The target was a DUF6429 family protein from a Streptococcus species, or possibly one domain of it: MVKRSAEQAQLDLTLALMYLNRFRERLPKSWGDVKAPYQSWKDYDFDVINQLDEDALIYQSSHRAKYITLTEDGIARAKAILSELEIEDFDF

The starting binder was a nanobody: QVQLVESGGALVQPGGSLRLSCAASGFTLRGYLVRWYRQAPGKEREWVAGMYVGYSEPSYEDSVKGRFTISRDDARNTVYLQMNSLKPEDTAVYYCNVDTPGDYWGQGTQVTVSS

This is the structural model for those sequences.
Amino acid sequence: MVKRSAEQAQLDLTLALMYLNRFRERLPKSWGDVKAPYQSWKDYDFDVINQLDEDALIYQSSHRAKYITLTEDGIARAKAILSELEIEDFDF
Amino acid sequence: QVQLVESGGALVQPGGSLRLSCAASGFTLRGYLVRWYRQAPGKEREWVAGMYVGYSEPSYEDSVKGRFTISRDDARNTVYLQMNSLKPEDTAVYYCNVDTPGDYWGQGTQVTVSS
Repeated sequence: MVKRSAEQAQLDLTLALMYLNRFRERLPKSWGDVKAPYQSWKDYDFDVINQLDEDALIYQSSHRAKYITLTEDGIARAKAILSELEIEDFDF
Repeated sequence: QVQLVESGGALVQPGGSLRLSCAASGFTLRGYLVRWYRQAPGKEREWVAGMYVGYSEPSYEDSVKGRFTISRDDARNTVYLQMNSLKPEDTAVYYCNVDTPGDYWGQGTQVTVSS
């Protein structure tokens, strides 16, 4: 198995942490039983956040926002990383 | 100009399947809340299913869970509603809705489940 670079590991591990620390807003029931996107607090290196955003694994609405939004692709990638590390996934 | 067009409605026997399409033009569906509604004759429009395209997992009204599935084709800018194990109670006009500035609706597609 080929080892990933330290740079790629930083991106992957940060994304996995964002997923593990995810939260979601409660939406009005009048909208139907729709699920809000998952979000995570923006407590990481700017270069890492910007790269994950450029890769469409997360979305940041502005540099001033206190959180990012996980995309569907970001969630899928994070789950693949958790599986590789044998870390149990969970739902709220 | 923003436009949503539903298609795929048909007459089908109980237990059958249909796939509805909601094709968007004038904007890209990815990033928006897409919802399916239905309205049977003499009844109020009811929410069936929805998702934030590209962000969240789909959600379904209890009576359709396990039978209906949202999917999409980003290249065609289209969201689908796969409807399996159809029942007479599913007979309705089905609408797609996008909750963007302007709250857009399609014209609807008729689904009839009958022997």

The site comprised a largely loop-like stretch of the target from Arg24 to Pro37, together with Tyr59 and the region from Thr69 to Ile75. The nanobody met it through CDR1, CDR2 and its framework, where Trp47 lay against target Gly32, Asp33 and Val34, and Arg72 formed a salt bridge with target Glu72. Numbering is sequential along each chain. All structures and binding outcomes here were computed, not measured.

The first step was L33I in CDR1, where leucine rested against target Val34. Introduced into this binder, it was a predicted setback for binding, and the starting design remained the running best. No reliable pose emerged. Isoleucine branches closer to the backbone, so shape may have mattered beyond hydrophobicity.

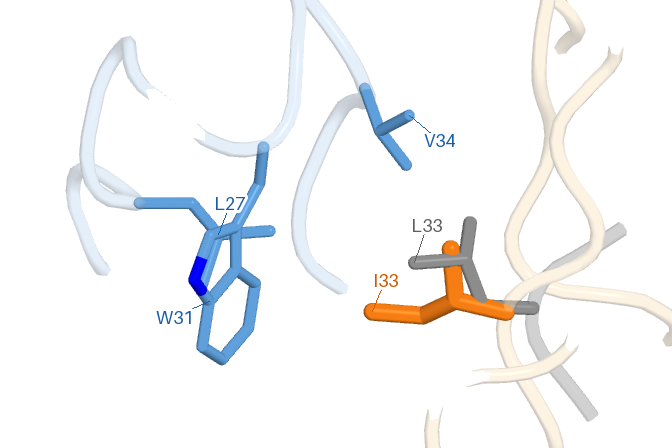
L33I near target Leu27, Trp31 and Val34, with the old side chain gray, the new one orange and target residues blue. Dashes in these pictures mark polar contacts in a single prediction; the text goes by what most predictions agree on, which may be fewer bonds.

Y55L replaced a CDR2 tyrosine lying against target Pro37, Tyr59, Thr69 and Thr71. The target was predicted to find this variant a looser partner, and it was dropped. Leucine kept those neighbors and binder Ser56 reached Pro37, but binder Arg35 lost its hydrogen bond to the target's Trp31 backbone. The smaller side chain perhaps seated the binder differently.

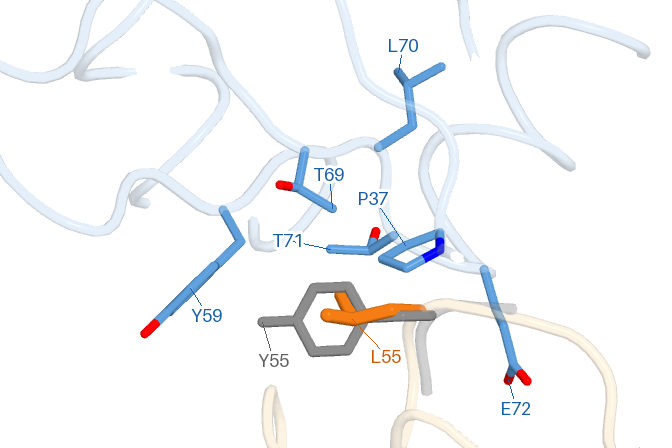
Y55L near target Pro37, Tyr59, Thr69 and Thr71.

Y52F removed the hydroxyl from a CDR2 ring that touched target Leu27, Ala36 and Pro37. Upon this replacement, the complex was predicted to form more readily, and the variant became the running best. Phenylalanine retained those contacts and added target Lys35. This largely nonpolar patch probably suited a ring with no hydroxyl to bury.

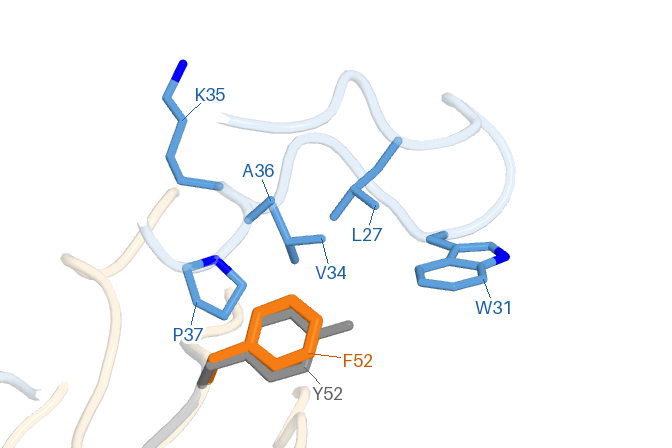
Y52F near target Leu27, Lys35, Ala36 and Pro37.

Y55D exchanged Tyr55, which now also touched target Leu70, for a short acid. With it in place, predicted binding was far weaker than for the running best, which stood. The variant had no dependable pose. Aspartate presumably covered little of the ring's patch and was costly to strip of water.

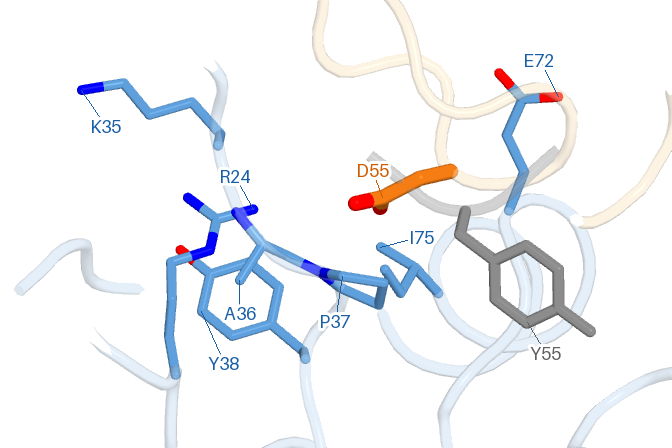
Y55D overlaid on the earlier pose, near target Lys35, Pro37 and Glu72.

F52R/G54I changed both the ring beside target Leu27 and Pro37 and the CDR2 glycine whose backbone hydrogen-bonded to that of target Glu72. Binding was expected to decrease sharply, and the pair was discarded. No convincing complex was found. Either charge on a nonpolar patch or bulk at a close backbone approach could have been responsible.

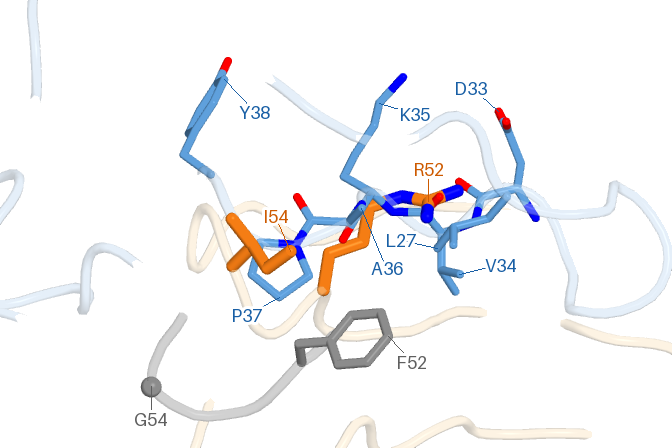
F52R/G54I overlaid on the earlier pose, near target Leu27, Ala36 and Pro37.

R30Q/S56E replaced CDR1 Arg30, which grazed target Thr71 and Asp73, and CDR2 Ser56, which touched target Lys35 and hydrogen-bonded to its backbone. Were the pair adopted, the target was predicted to be held far more weakly, so it was set aside. The pose became uncertain. Glutamate may have been too long for serine's place, though the glutamine could also have contributed.

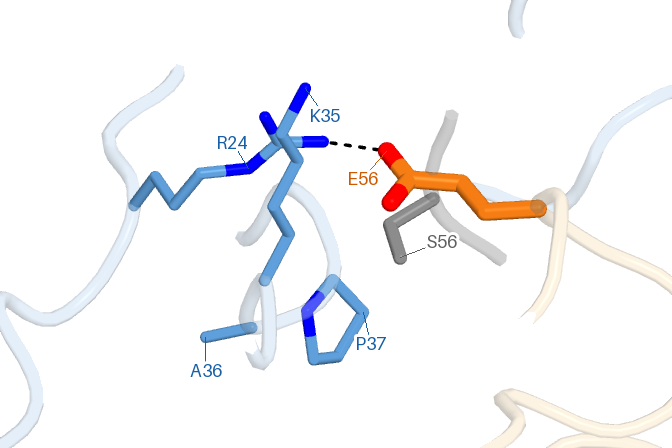
S56E near target Arg24, Lys35 and Pro37.

S59G removed a CDR2 side chain at a position that hydrogen-bonded to the backbone of target Asp33. Introduced alone, it was a major setback for predicted binding and was not kept. Glycine only brushed Asp33, and binder Arg35 lost its bond to target Trp31. The serine hydroxyl appeared to anchor the binder along this loop.

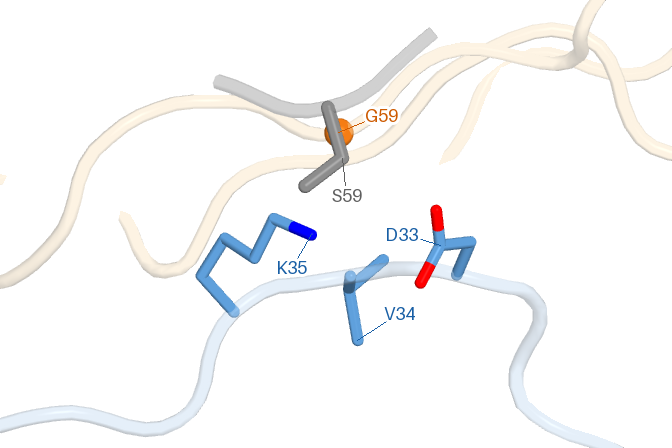
S59G near target Asp33, Val34 and Lys35.

L33I/Y55V put beta-branched residues in place of the leucine on target Val34 and the tyrosine spanning target Pro37 to Thr71. The target was expected to find this a much looser partner, and the running best stood. No trustworthy pose remained. L33I had already been unfavorable alone, and valine probably left much of the tyrosine's patch uncovered.

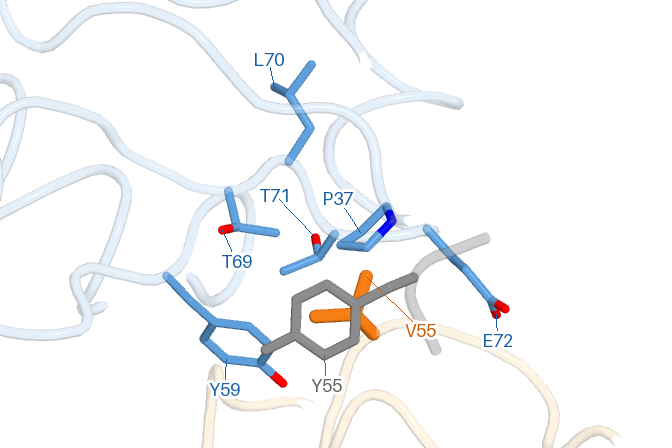
Y55V near target Pro37, Tyr59, Thr69 and Thr71.

R30Y/S56T revisited Arg30, at the fringe near target Thr71 and Asp73, and Ser56, bonded to the target's Lys35 backbone. Upon these replacements, the modelled complex formed more readily, and both entered the running best. Tyr30 merely grazed Thr71, while Thr56 gave up the Lys35 contacts and settled against target Pro37. Its added methyl group may have suited the proline ring, but neither replacement was tested alone.

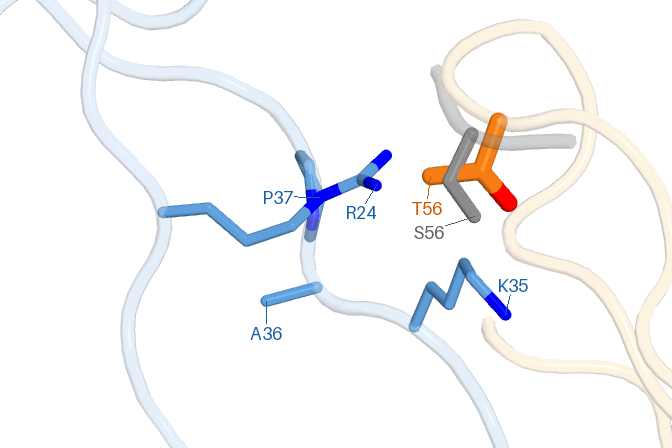
S56T near target Lys35, Ala36 and Pro37.

G50V/S59H enlarged CDR2 Gly50, which lightly touched target Val34, and Ser59, bonded to the target's Asp33 backbone. With both in place, computed binding was much weaker than for the running best, and neither was retained. The binder could not be placed reliably. Either larger side chain might have crowded the target loop.

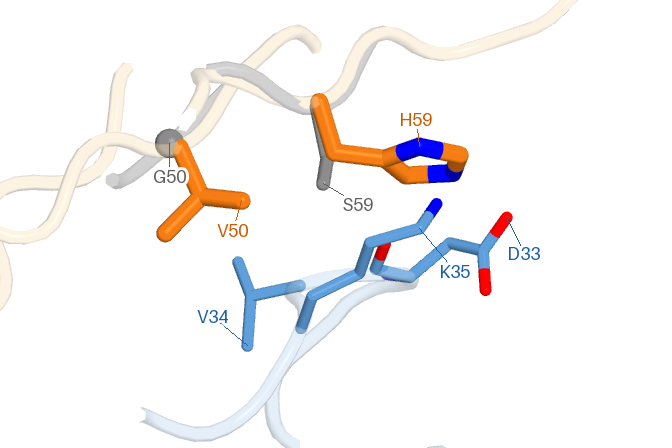
G50V/S59H overlaid on the earlier pose, near target Asp33, Val34 and Lys35.

F52S/T56V replaced Phe52, then against target Leu27, Lys35 and Pro37, and Thr56, also against Pro37. Binding was expected to fall steeply, and the variant was dropped. It gave no settled pose. Valine resembles threonine in shape, making loss of the ring the likelier cause, although the missing threonine hydroxyl could have mattered.

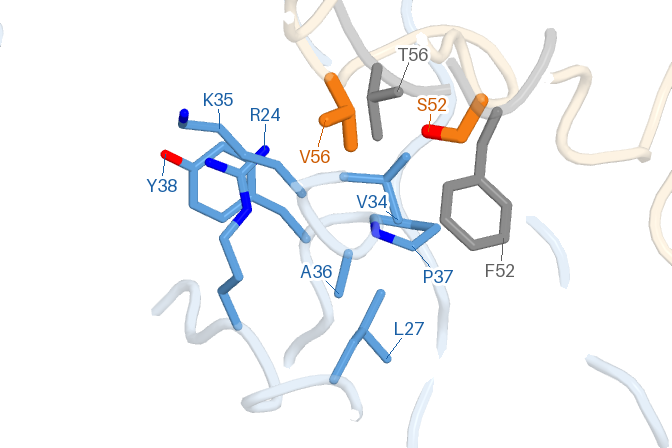
F52S/T56V overlaid on the earlier pose, near target Leu27, Lys35 and Pro37.

Y30N/G54A altered the tyrosine skimming target Thr71 and the glycine bonded to the target's Glu72 backbone. Were these adopted, the predicted hold on the target would be far weaker, so the running best stayed. No clear pose was obtained. Since Tyr30 made so little contact, suspicion fell on position 54, where even a methyl group might obstruct the backbone approach.

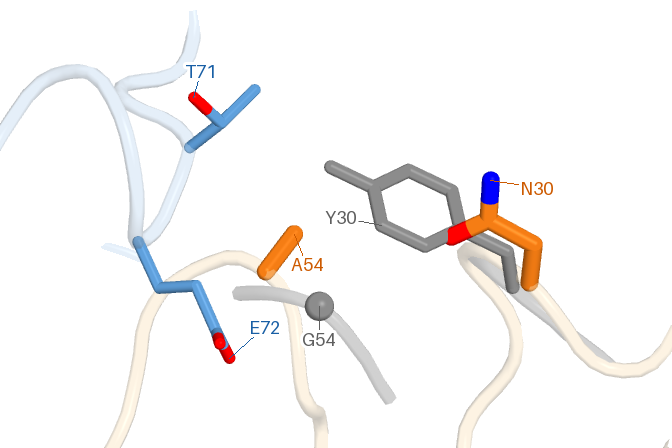
Y30N/G54A overlaid on the earlier pose, near target Thr71 and Glu72.

S59T/D99F changed the serine bonded to the target's Asp33 backbone and a CDR3 aspartate with no steady target contact. Introduced together, they were a predicted improvement for binding and were carried forward. Thr59 preserved the hydrogen bond and added contact with target Lys35, while Phe99 lay against target Trp31. Both plausibly buried more nonpolar surface, though their shares were unresolved.

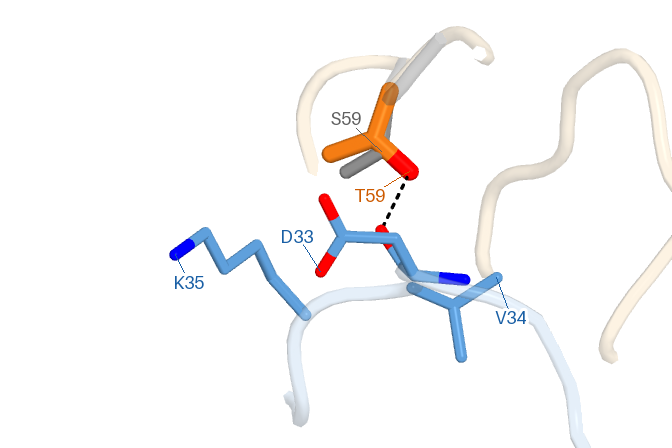
S59T near target Asp33, Val34 and Lys35.

F52K/Y55W replaced the two CDR2 rings that shared target Pro37. The target was predicted to find the result a far looser partner, and it was discarded. The model offered no credible pose. Lysine brought charge to a mostly nonpolar patch, and tryptophan may have been too large for the tyrosine's place.

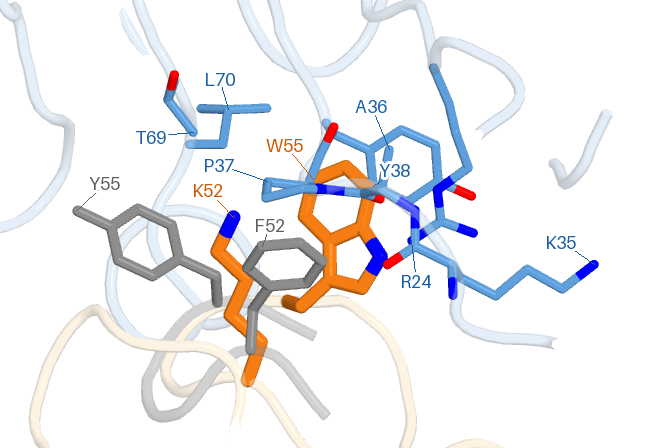
F52K/Y55W overlaid on the earlier pose, near target Lys35, Pro37, Thr69 and Leu70.

T59S/F99G trimmed Thr59, on target Asp33 and Lys35, and Phe99, on target Trp31. Upon this change, the complex was predicted to form less readily, and the running best stood. Ser59 kept the Asp33 bond, but both positions lost their packing. Binder Arg35 gained contact with target Val34, and binder Glu57 a salt bridge with target Arg24, apparently without making up the loss.

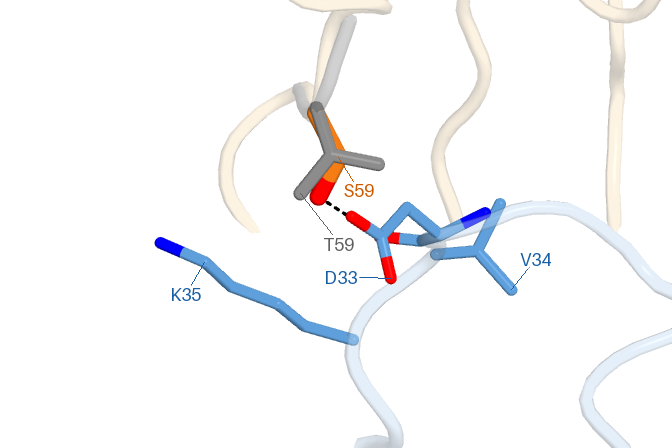
T59S near target Asp33, Val34 and Lys35.

L33M/G54K replaced the leucine against target Val34 and the glycine bonded to the target's Glu72 backbone. With these in place, predicted binding was far weaker, and they were not kept. No reliable pose resulted. Although lysine could in principle pair with Glu72, the result again fitted a lack of room at position 54; methionine's part was unknown.

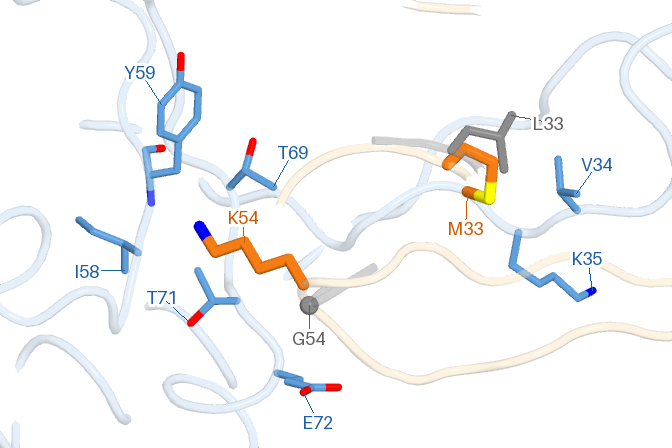
L33M/G54K overlaid on the earlier pose, near target Val34, Thr71 and Glu72.

Y55I/F99S removed the tyrosine spanning target Pro37 to Thr71 and the phenylalanine on target Trp31. Binding was expected to decrease relative to the running best, which remained. Ile55 kept the tyrosine's neighbors except Leu70, Ser99 made no lasting contact, and binder Phe52 lost target Lys35. Binder Tyr30 reached target Tyr59, and binder Arg35 packed against target Trp31 and Val34, but these seemed poor substitutes for the rings.

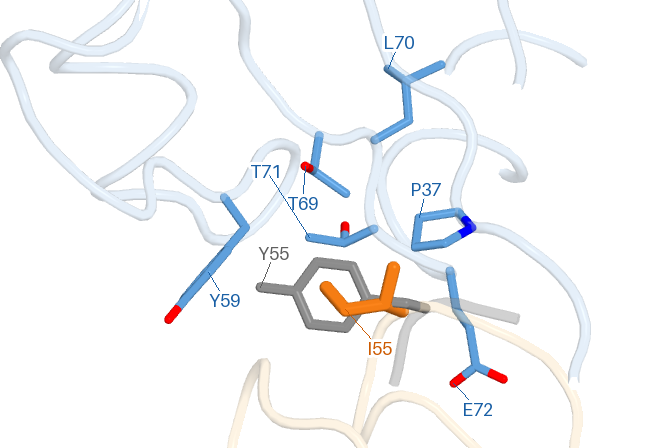
Y55I near target Pro37, Tyr59, Thr69 and Leu70.

F52P/Y55L replaced the rings on target Leu27 and Tyr59, respectively, both of which also met target Pro37. Were the pair adopted, the target was predicted to be held much more weakly, so it was set aside. The pose was unresolved. Leu55 had been unfavorable earlier, and proline probably both reduced packing and constrained CDR2.

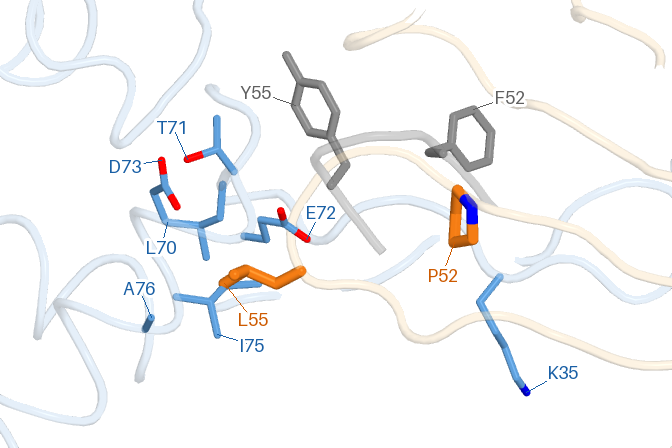
F52P/Y55L overlaid on the earlier pose, near target Leu70, Thr71 and Glu72.

The best design overall carried R30Y/Y52F/S56T/S59T/D99F. It had a confidently modelled interface and was predicted to bind far better than the start: QVQLVESGGALVQPGGSLRLSCAASGFTLYGYLVRWYRQAPGKEREWVAGMFVGYTEPTYEDSVKGRFTISRDDARNTVYLQMNSLKPEDTAVYYCNVFTPGDYWGQGTQVTVSS

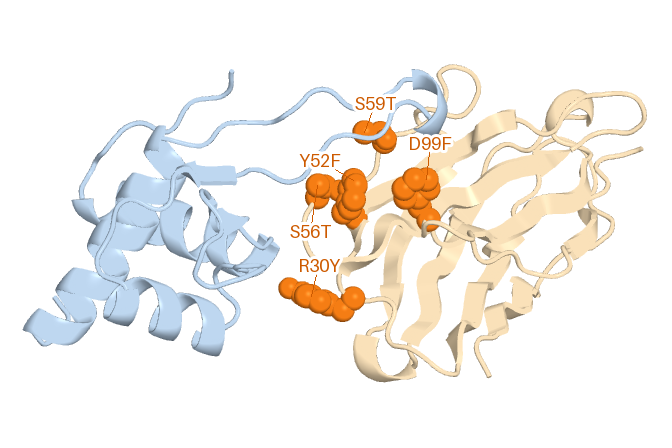
The final complex, with the target pale blue, the binder pale orange and side chains differing from the start as orange spheres.

For this target, the predictions favored aromatic rings on either side of its Pro37: binder Phe52 toward Leu27 and Lys35, and binder Tyr55 toward Tyr59 and Thr69 through Thr71. They also favored binder Leu33 on target Val34 and, in paired replacements, Phe99 on target Trp31 and Thr56 on target Pro37. Binder position 59 was best served by a small hydroxyl side chain bonding to the target's Asp33 backbone. Binder Trp47, Arg35 and Arg72 supplied packing, a backbone hydrogen bond and a salt bridge, respectively, but were never varied.

The predictions disfavored charged or other nonaromatic residues at binder positions 52 and 55, isoleucine at 33 and glycine at 59. Every variant with a side chain at position 54 also fared badly, so keeping glycine beside the target's Glu72 backbone was favored, though those variants all carried a second replacement.